# Reading the interface between a minibinder and a GYD family protein

A leucine on a surface loop marks this site on the target, a GYD family protein from Azospirillum. A glycine and a proline follow it in the loop, and an aspartate and an arginine lie on nearby strands. The binder is a helical miniprotein of 79 residues.

Target sequence: MATFIMLTRLIQGTKAPPKSTDKIRQQLAEQIGQNCPDVEWRSSFAVLGPYDFLDIFTAPGIDAAMRVATTVRASGYAHTEIWGASELHPIDAAVRTSDPLAE

Starting binder sequence: SKSWPERYVAKLNEKELEELAERLMRNLEYLFPSAGEEESRVLRVQLRQYLKGIEERGRELGNEKVIREFREHAERFLN

Computed backbone of the complex, before any changes:
């Protein structure tokens, strides 16, 4: 199992007005569940920036991860990028940099 | 010096600028209802940086419509 990051941009332009973000996410989730049964979802974020969504999942390898990307692209709703990733230990500075007097 | 959003926006052509502005406007409607106070504060900082970038780049490109539409939308969330 390897970790992957998927960055998604919803398609805009001359197409019919898009459905709500929630409906688009629901339909993508159904299609991904049908086409990509070997993927495990870890986290999902709506973001403020050049992308609309950041999703983190694990998959057996690059072929399974690319099937997710292909499913999203085939939907016609979005463009996506897949990045391979290695999980790091979180920076633990928040515990040490929090106000020590708060205890 | 300029923030990362300002530097990013400065490089966009007109089509890319319009697409970014539309994406940001859509995502503001999605992000703010689910954000707590701390997340909202962070979002507002970033939104102000994007607004400044879009105003500057839209002016450079002569695209007053993107400036007006984005500013009007963004100001609903800046308090």
């Amino acid at each position: 199992m390897a970790t992957f990051i998927m960055l998604t941009r919803l398609i805009q332009g001359t197409k019919a007005p898009p459905k709500s973000t929630d409906k688009i996410r629901q339909q993508l989730a159904e299609q991904i569940g049908q086409n990509c049964p070997d993927v495990e979802w870890r986290s999902s974020f709506a973001v403020l920036g050049p992308y609309d969504f950041l999703d983190i999942f694990t998959a057996p390898g690059i072929d399974a991860a690319m099937r997710v990307a292909t499913t999203v692209r085939a939907s016609g709703y979005a463009h996506t990028e897949i990045w391979g990733a290695s999980e790091l230990h979180p920076i633990d500075a928040a515990v040490r940099t929090s106000d020590p007097l708060a205890e | 010096s300029k923030s990362w959003p300002e530097r990013y926006v400065a490089k966009l052509n007109e089509k890319e600028l319009e697409e970014l502005a539309e994406r940001l406007m859509r995502n503001l409607e999605y992000l703010f209802p689910s954000a707590g106070e701390e997340e909202s504060r962070v979002l507002r900082v970033q939104l102000r940086q994007y607004l400044k970038g879009i105003e500057e780049r839209g002016r450079e490109l002569g695209n007053e419509k993107v400036i007006r539409e984005f500013r009007e939308h963004a100001e609903r969330f800046l308090n």

At the start, the binder's second helix makes most of the contacts, reaching the target's Gln12, Leu48 and Asp52. Its first helix rests against target Pro50, and its third also meets Leu48. Each variant is compared with the current lead, which is initially the starting design. All structures and outcomes here are computed predictions, not measurements.

## L20F

What happens when Leu20, in the binder's second helix, becomes phenylalanine? The variant ranks lower. The leucine only grazes target Gly49 and Pro50, and with phenylalanine the model cannot place the binder reliably. The ring may be awkward to fit beside this loop, though there are no dependable contacts to show it.

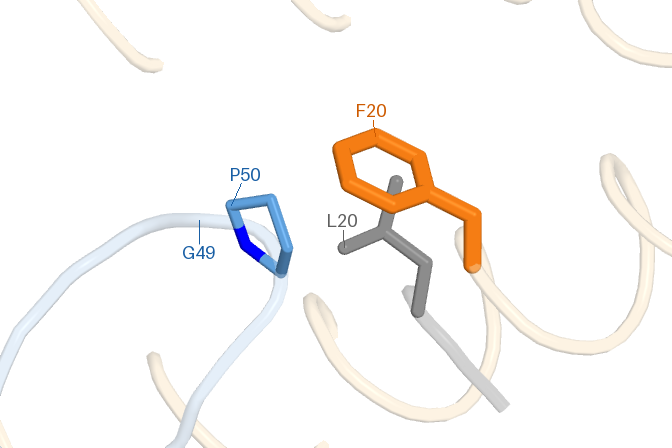
L20F beside target Gly49 and Pro50, with the old side chain in gray, the new one in orange and target residues in blue. The close-ups each come from a single predicted structure, whose polar contacts are dashed; only those that persist from model to model count as bonds in the text.

## N27Y

How does tyrosine fare in place of Asn27, on the same helix? It is predicted to be severely damaging. The asparagine hydrogen-bonds to target Asp52 and to the backbone of target Val47, whereas the variant has no convincing bound arrangement. A large aromatic ring probably cannot fit where the small amide meets these polar groups.

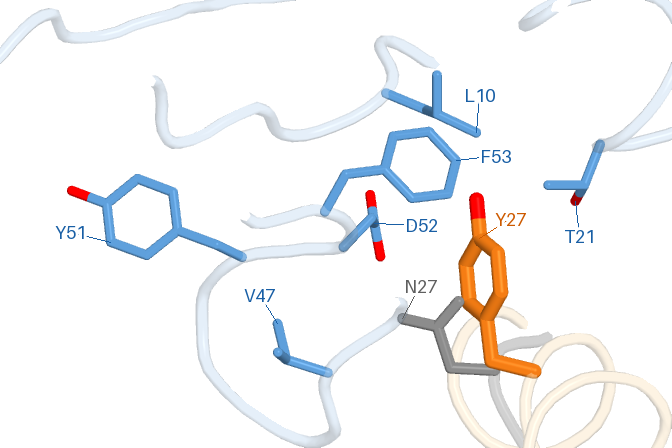
N27Y among target residues including Val47, Tyr51 and Asp52.

## S40K+L47V

What comes of changing Ser40 to lysine and Leu47 to valine in the binder's third helix? By the model, this variant is more likely to bind, and it becomes the current lead. Position 40 makes no consistent contact in either form, and position 47 just brushes target Leu48 before and after. Elsewhere, binder Arg26 stops resting on target Leu10. These contacts do not explain the gain, and neither change can be credited alone.

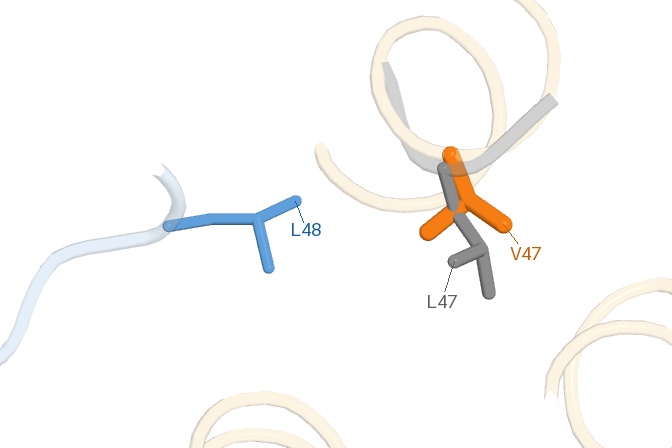
L47V near target Leu48.

## E19L+L31Y

How does the second helix take leucine for Glu19 together with tyrosine for Leu31? The pair ranks far lower. In the current lead, Glu19 makes a backbone hydrogen bond with target Gln12, and Leu31 nestles against target Ala46, Val47 and Leu48. The variant cannot be positioned with confidence. Tyrosine may be too large or polar for that hydrophobic patch, but the change at position 19 could also contribute.

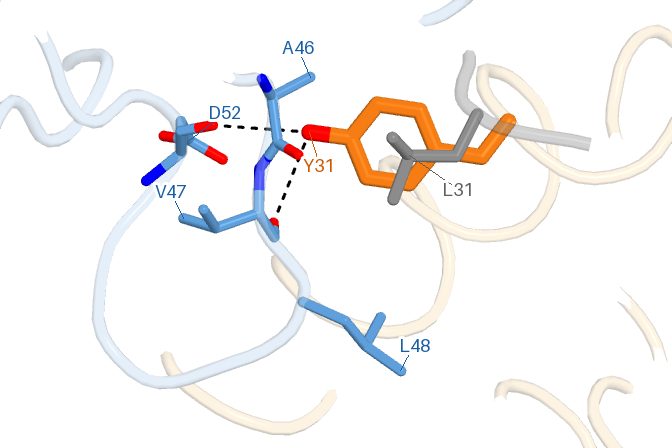
L31Y with target Ala46, Val47, Leu48 and Asp52.

## L20R

What if binder Leu20 becomes arginine? The model finds the design much less likely to bind. The leucine's light contact with target Gly49 and Pro50 gives way to an uncertain complex. One plausible reason is that a long, positively charged side chain is unwelcome near the target's own positive Arg9.

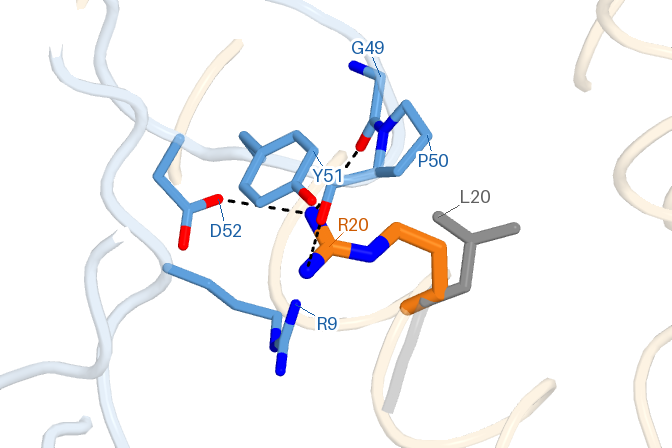
L20R with target residues including Arg9, Gly49 and Pro50.

## L20F again

What does phenylalanine at position 20 do in a binder carrying S40K+L47V? Here too it is predicted to be damaging. This time the ring is modelled lying against target Gly49 and Pro50, which leucine hardly reaches, but binder Arg23 loses a hydrogen bond to the backbone of target Leu10. The added packing may come at the expense of a neighbor's polar contact.

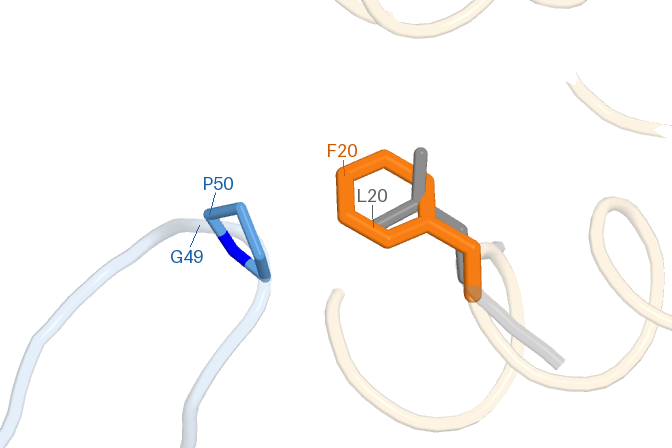
L20F next to target Gly49 and Pro50.

## Y8M+Y30V

What follows when binder Tyr8 becomes methionine and Tyr30 becomes valine? The variant ranks below the current lead. In the first helix, Tyr8 lies against target Pro50, which methionine only skims. In the second, Tyr30 covers target Thr21, Asp22 and Ala46 and hydrogen-bonds to Asp22, while valine keeps just a faint touch on Ala46. Binder Tyr50 gains contact with target Leu48, apparently too little to compensate. The cost cannot be divided between the two changes from this variant alone.

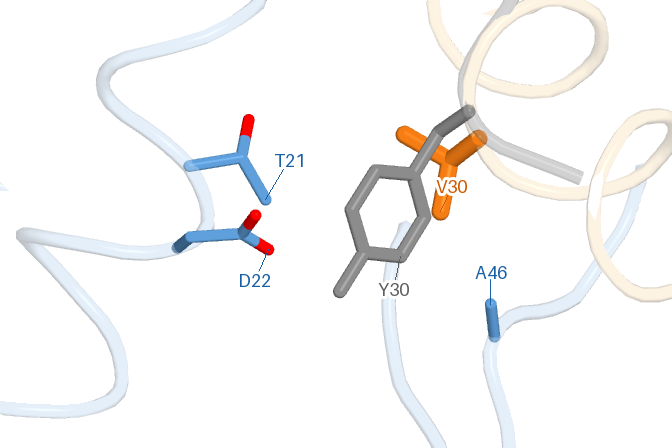
Y30V with target Thr21, Asp22 and Ala46.

## S34R

How does arginine do in place of Ser34, in the binder's second helix? The change is predicted to be advantageous and is carried forward. Serine has no lasting contact with the target, but arginine reaches target Asp22 and forms a salt bridge. Binder Arg23 and Arg26 also gain packing against target Gln12. Length and positive charge seem to extend the interface to an acid that serine cannot reach.

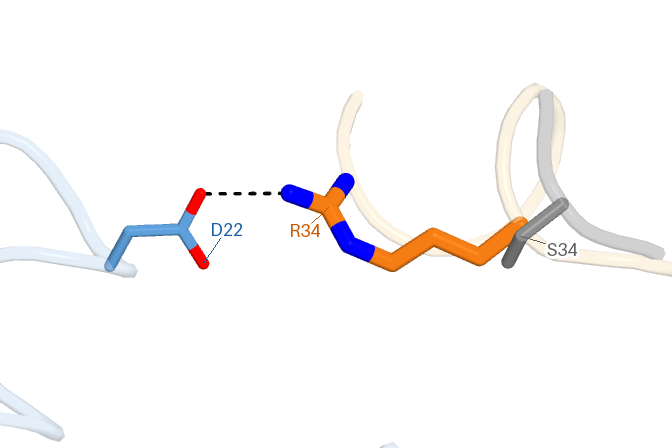
S34R and target Asp22.

## N27Q

What is the effect of lengthening binder Asn27 to glutamine? The variant ranks higher and takes over as the current lead. Just before this change, the asparagine sits against target Leu48 and hydrogen-bonds to target Asp52 and the backbone of Gly49. Glutamine keeps these interactions and adds a hydrogen bond to the backbone of target Tyr51, probably because its extra methylene lets the amide reach further. Meanwhile, binder Tyr50 gains contact with target Gly49, and binder Arg23 leaves target Tyr51.

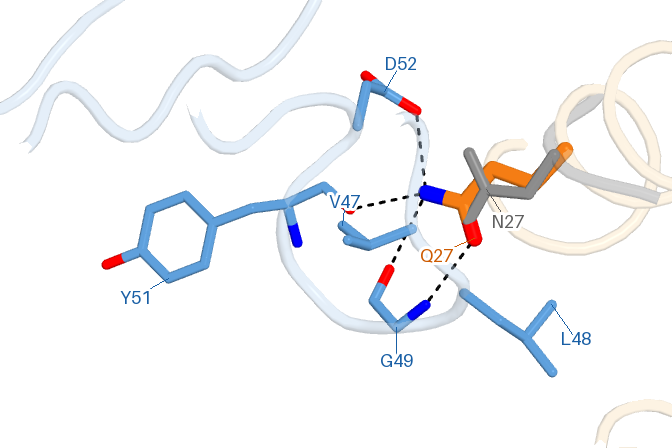
N27Q with target Val47, Leu48, Gly49, Tyr51 and Asp52.

## Q46Y

Where does a tyrosine in place of Gln46, in the binder's third helix, leave the design? It ranks about the same, so the current lead stands. Both side chains merely graze target Leu48, and binder Tyr50 loses its packing on that leucine. The larger ring appears to add nothing useful at this edge of the interface.

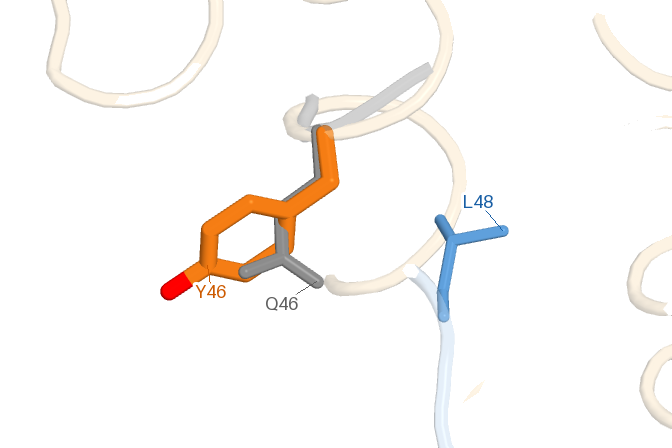
Q46Y near target Leu48.

## Q27E

What happens if binder Gln27 becomes glutamate? Binding is less likely, by the model. Glutamate still meets target Leu48 and hydrogen-bonds to the backbone of Gly49, but the bonds to target Asp52 and the Tyr51 backbone disappear. Its negative charge now lies against Asp52, and binder Tyr50 slips off target Leu48. Since the two side chains are nearly the same shape, lost hydrogen-bond donation and charge repulsion are the likely causes.

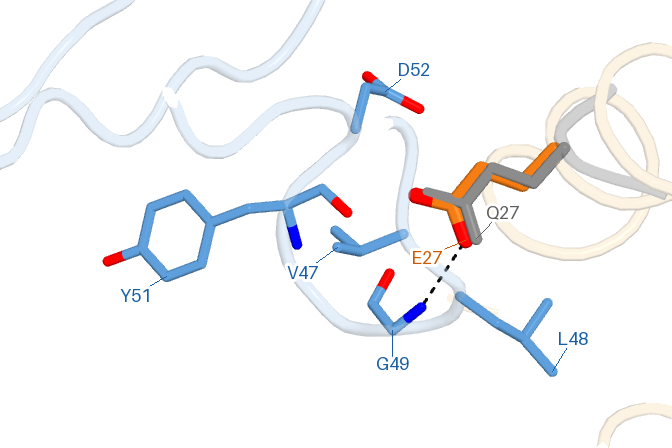
Q27E with target Val47, Leu48, Gly49, Tyr51 and Asp52.

## E19I+Y50I

How do isoleucines fare in place of binder Glu19 and Tyr50? Together they are predicted to be highly damaging. Position 19 keeps its backbone hydrogen bond with target Gln12. In the third helix, Tyr50 spans target Leu48 and Gly49, whereas isoleucine reaches only Leu48. Binder Glu22 also loses its hydrogen bond to the backbone of target Gly13. These modest losses do not fully explain so large a drop, and either change could be responsible.

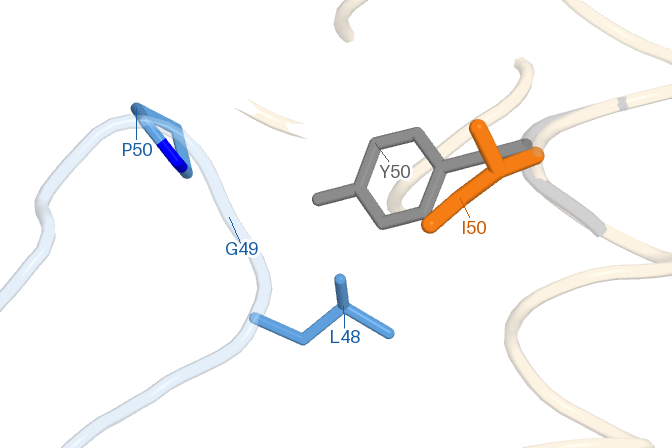
Y50I with target Leu48, Gly49 and Pro50.

## L20E

What does glutamate do in place of binder Leu20? It is predicted to be tolerated, with no clear gain, and is not kept. Glutamate trades the slight contact with target Gly49 and Pro50 for a salt bridge with target Arg9. Losses elsewhere may cancel the benefit: binder Glu22 gives up its bond to target Gly13, binder Arg23 its packing against target Asp52, and binder Leu24 its packing against target Gly49.

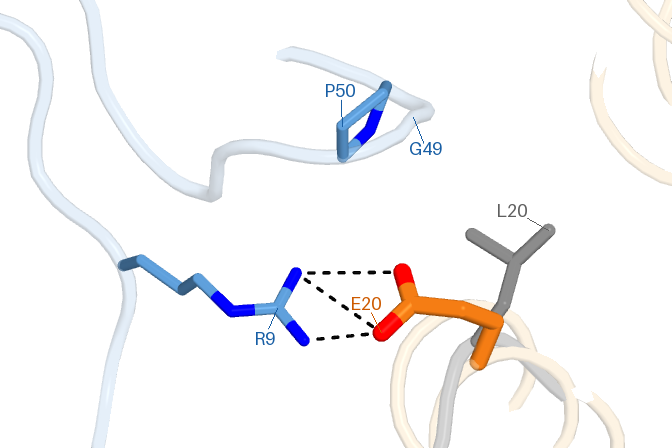
L20E with target Arg9, Gly49 and Pro50.

## N13S

What results from replacing Asn13, in a binder loop, with serine? The design is about as likely to bind as before, by the model, and the current lead is unchanged. Neither residue engages the target consistently, which fits a neutral exchange of small polar side chains.

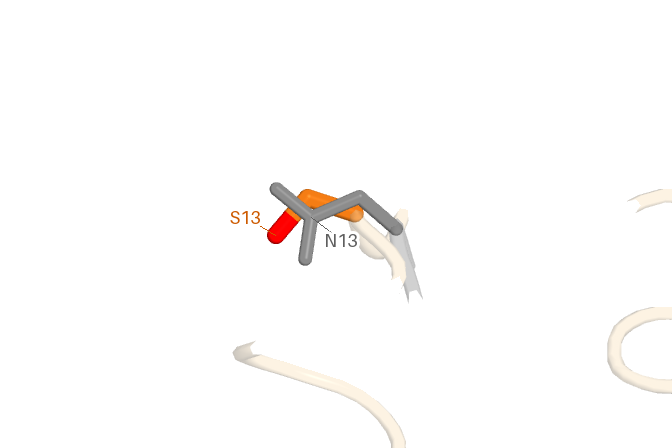
N13S in the binder, with no target residue close enough to be drawn.

## E22H+R23S

How does the second helix respond to histidine for Glu22 and serine for Arg23? This pair ranks lower. Glu22 lies against target Gln12 and bonds to the backbone of target Gly13, while histidine only brushes Gln12. Arg23 touches target Arg9, Gln12 and Pro50, bonds to the backbone of Leu10 and forms a salt bridge with Asp52. Serine keeps none of this.

Binder Glu19 and Arg26 also lose their hydrogen bonds with target Gln12, although binder Gln27 gains packing on Asp52. Losing the arginine looks costly, but its effect is not isolated.

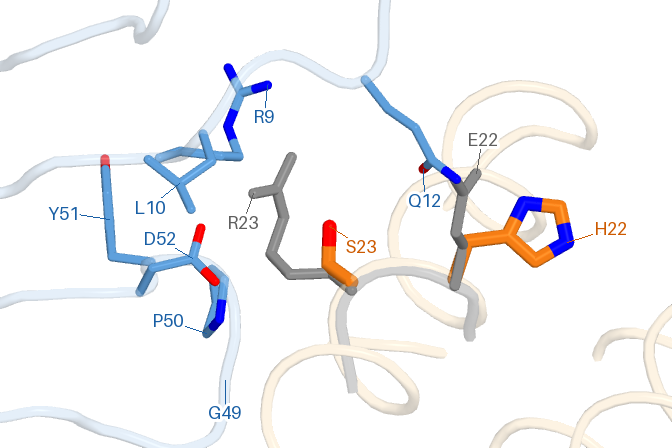
E22H+R23S with target residues including Arg9, Leu10, Gln12 and Asp52.

## L24V

What if Leu24, in the binder's second helix, is shortened to valine? The ranking hardly moves, and leucine stays. Valine has only glancing contact with target Leu48 and Gly49, where leucine sits snugly. Two gains may make up for this: a backbone hydrogen bond between binder Arg23 and target Gln12, and packing of binder Gln46 against target Leu48.

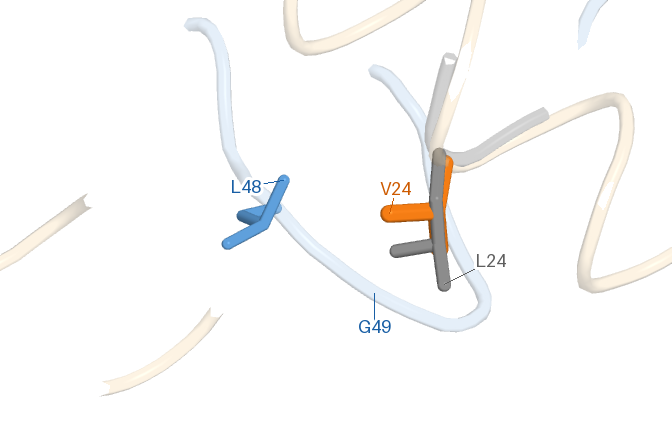
L24V with target Leu48 and Gly49.

## Y8L

How does leucine serve in place of Tyr8, in the binder's first helix? The change is predicted to be tolerated, though it does not displace the current lead. Leucine rests on target Pro50 as tyrosine does, which suggests that this contact needs nonpolar surface more than an aromatic ring.

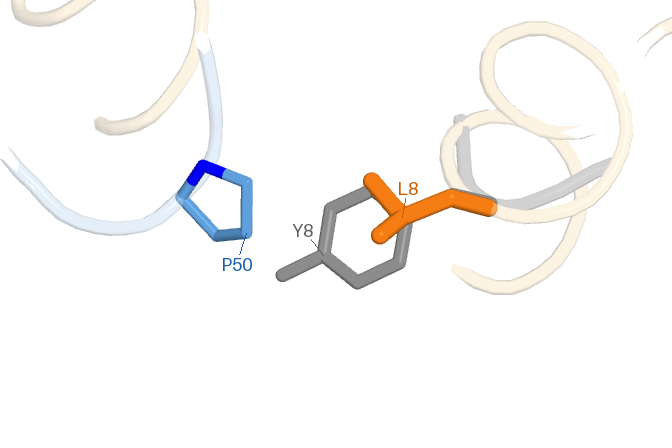
Y8L beside target Pro50.

## The overall best design and what the target wants

The best design carries S40K+L47V+S34R+N27Q. It ranks far higher than the start, and its interface is predicted with confidence.

Final binder sequence: SKSWPERYVAKLNEKELEELAERLMRQLEYLFPRAGEEEKRVLRVQVRQYLKGIEERGRELGNEKVIREFREHAERFLN

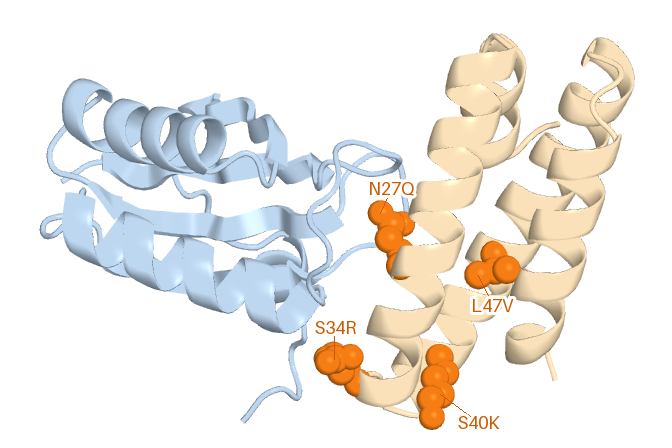
The whole final complex, with the target in pale blue, the binder in pale orange and the side chains that differ from the start as orange spheres.

The predictions favor a binder that complements the target's two aspartates. Binder Arg23 and Arg26 form salt bridges with target Asp52, and a neutral amide at position 27, preferably glutamine, links that acid to the backbone of the adjoining loop. Target Asp22 is met by an arginine at binder position 34 and a hydrogen bond from Tyr30.

They also favor nonpolar cover for the target's loop. Binder Leu24, Leu28, Leu31, Leu43 and Tyr50 surround target Leu48, while Trp4 and Tyr8 lie on target Pro50. There is some latitude in the binder: leucine at 8, serine at 13, glutamate at 20, valine at 24 and tyrosine at 46 are each predicted to be tolerated.

The predictions disfavor tyrosine or glutamate at binder position 27, and phenylalanine or arginine at 20. Replacing binder Glu19, Glu22, Arg23, Tyr30, Leu31 or Tyr50 also calls for caution, although that evidence comes only from paired changes.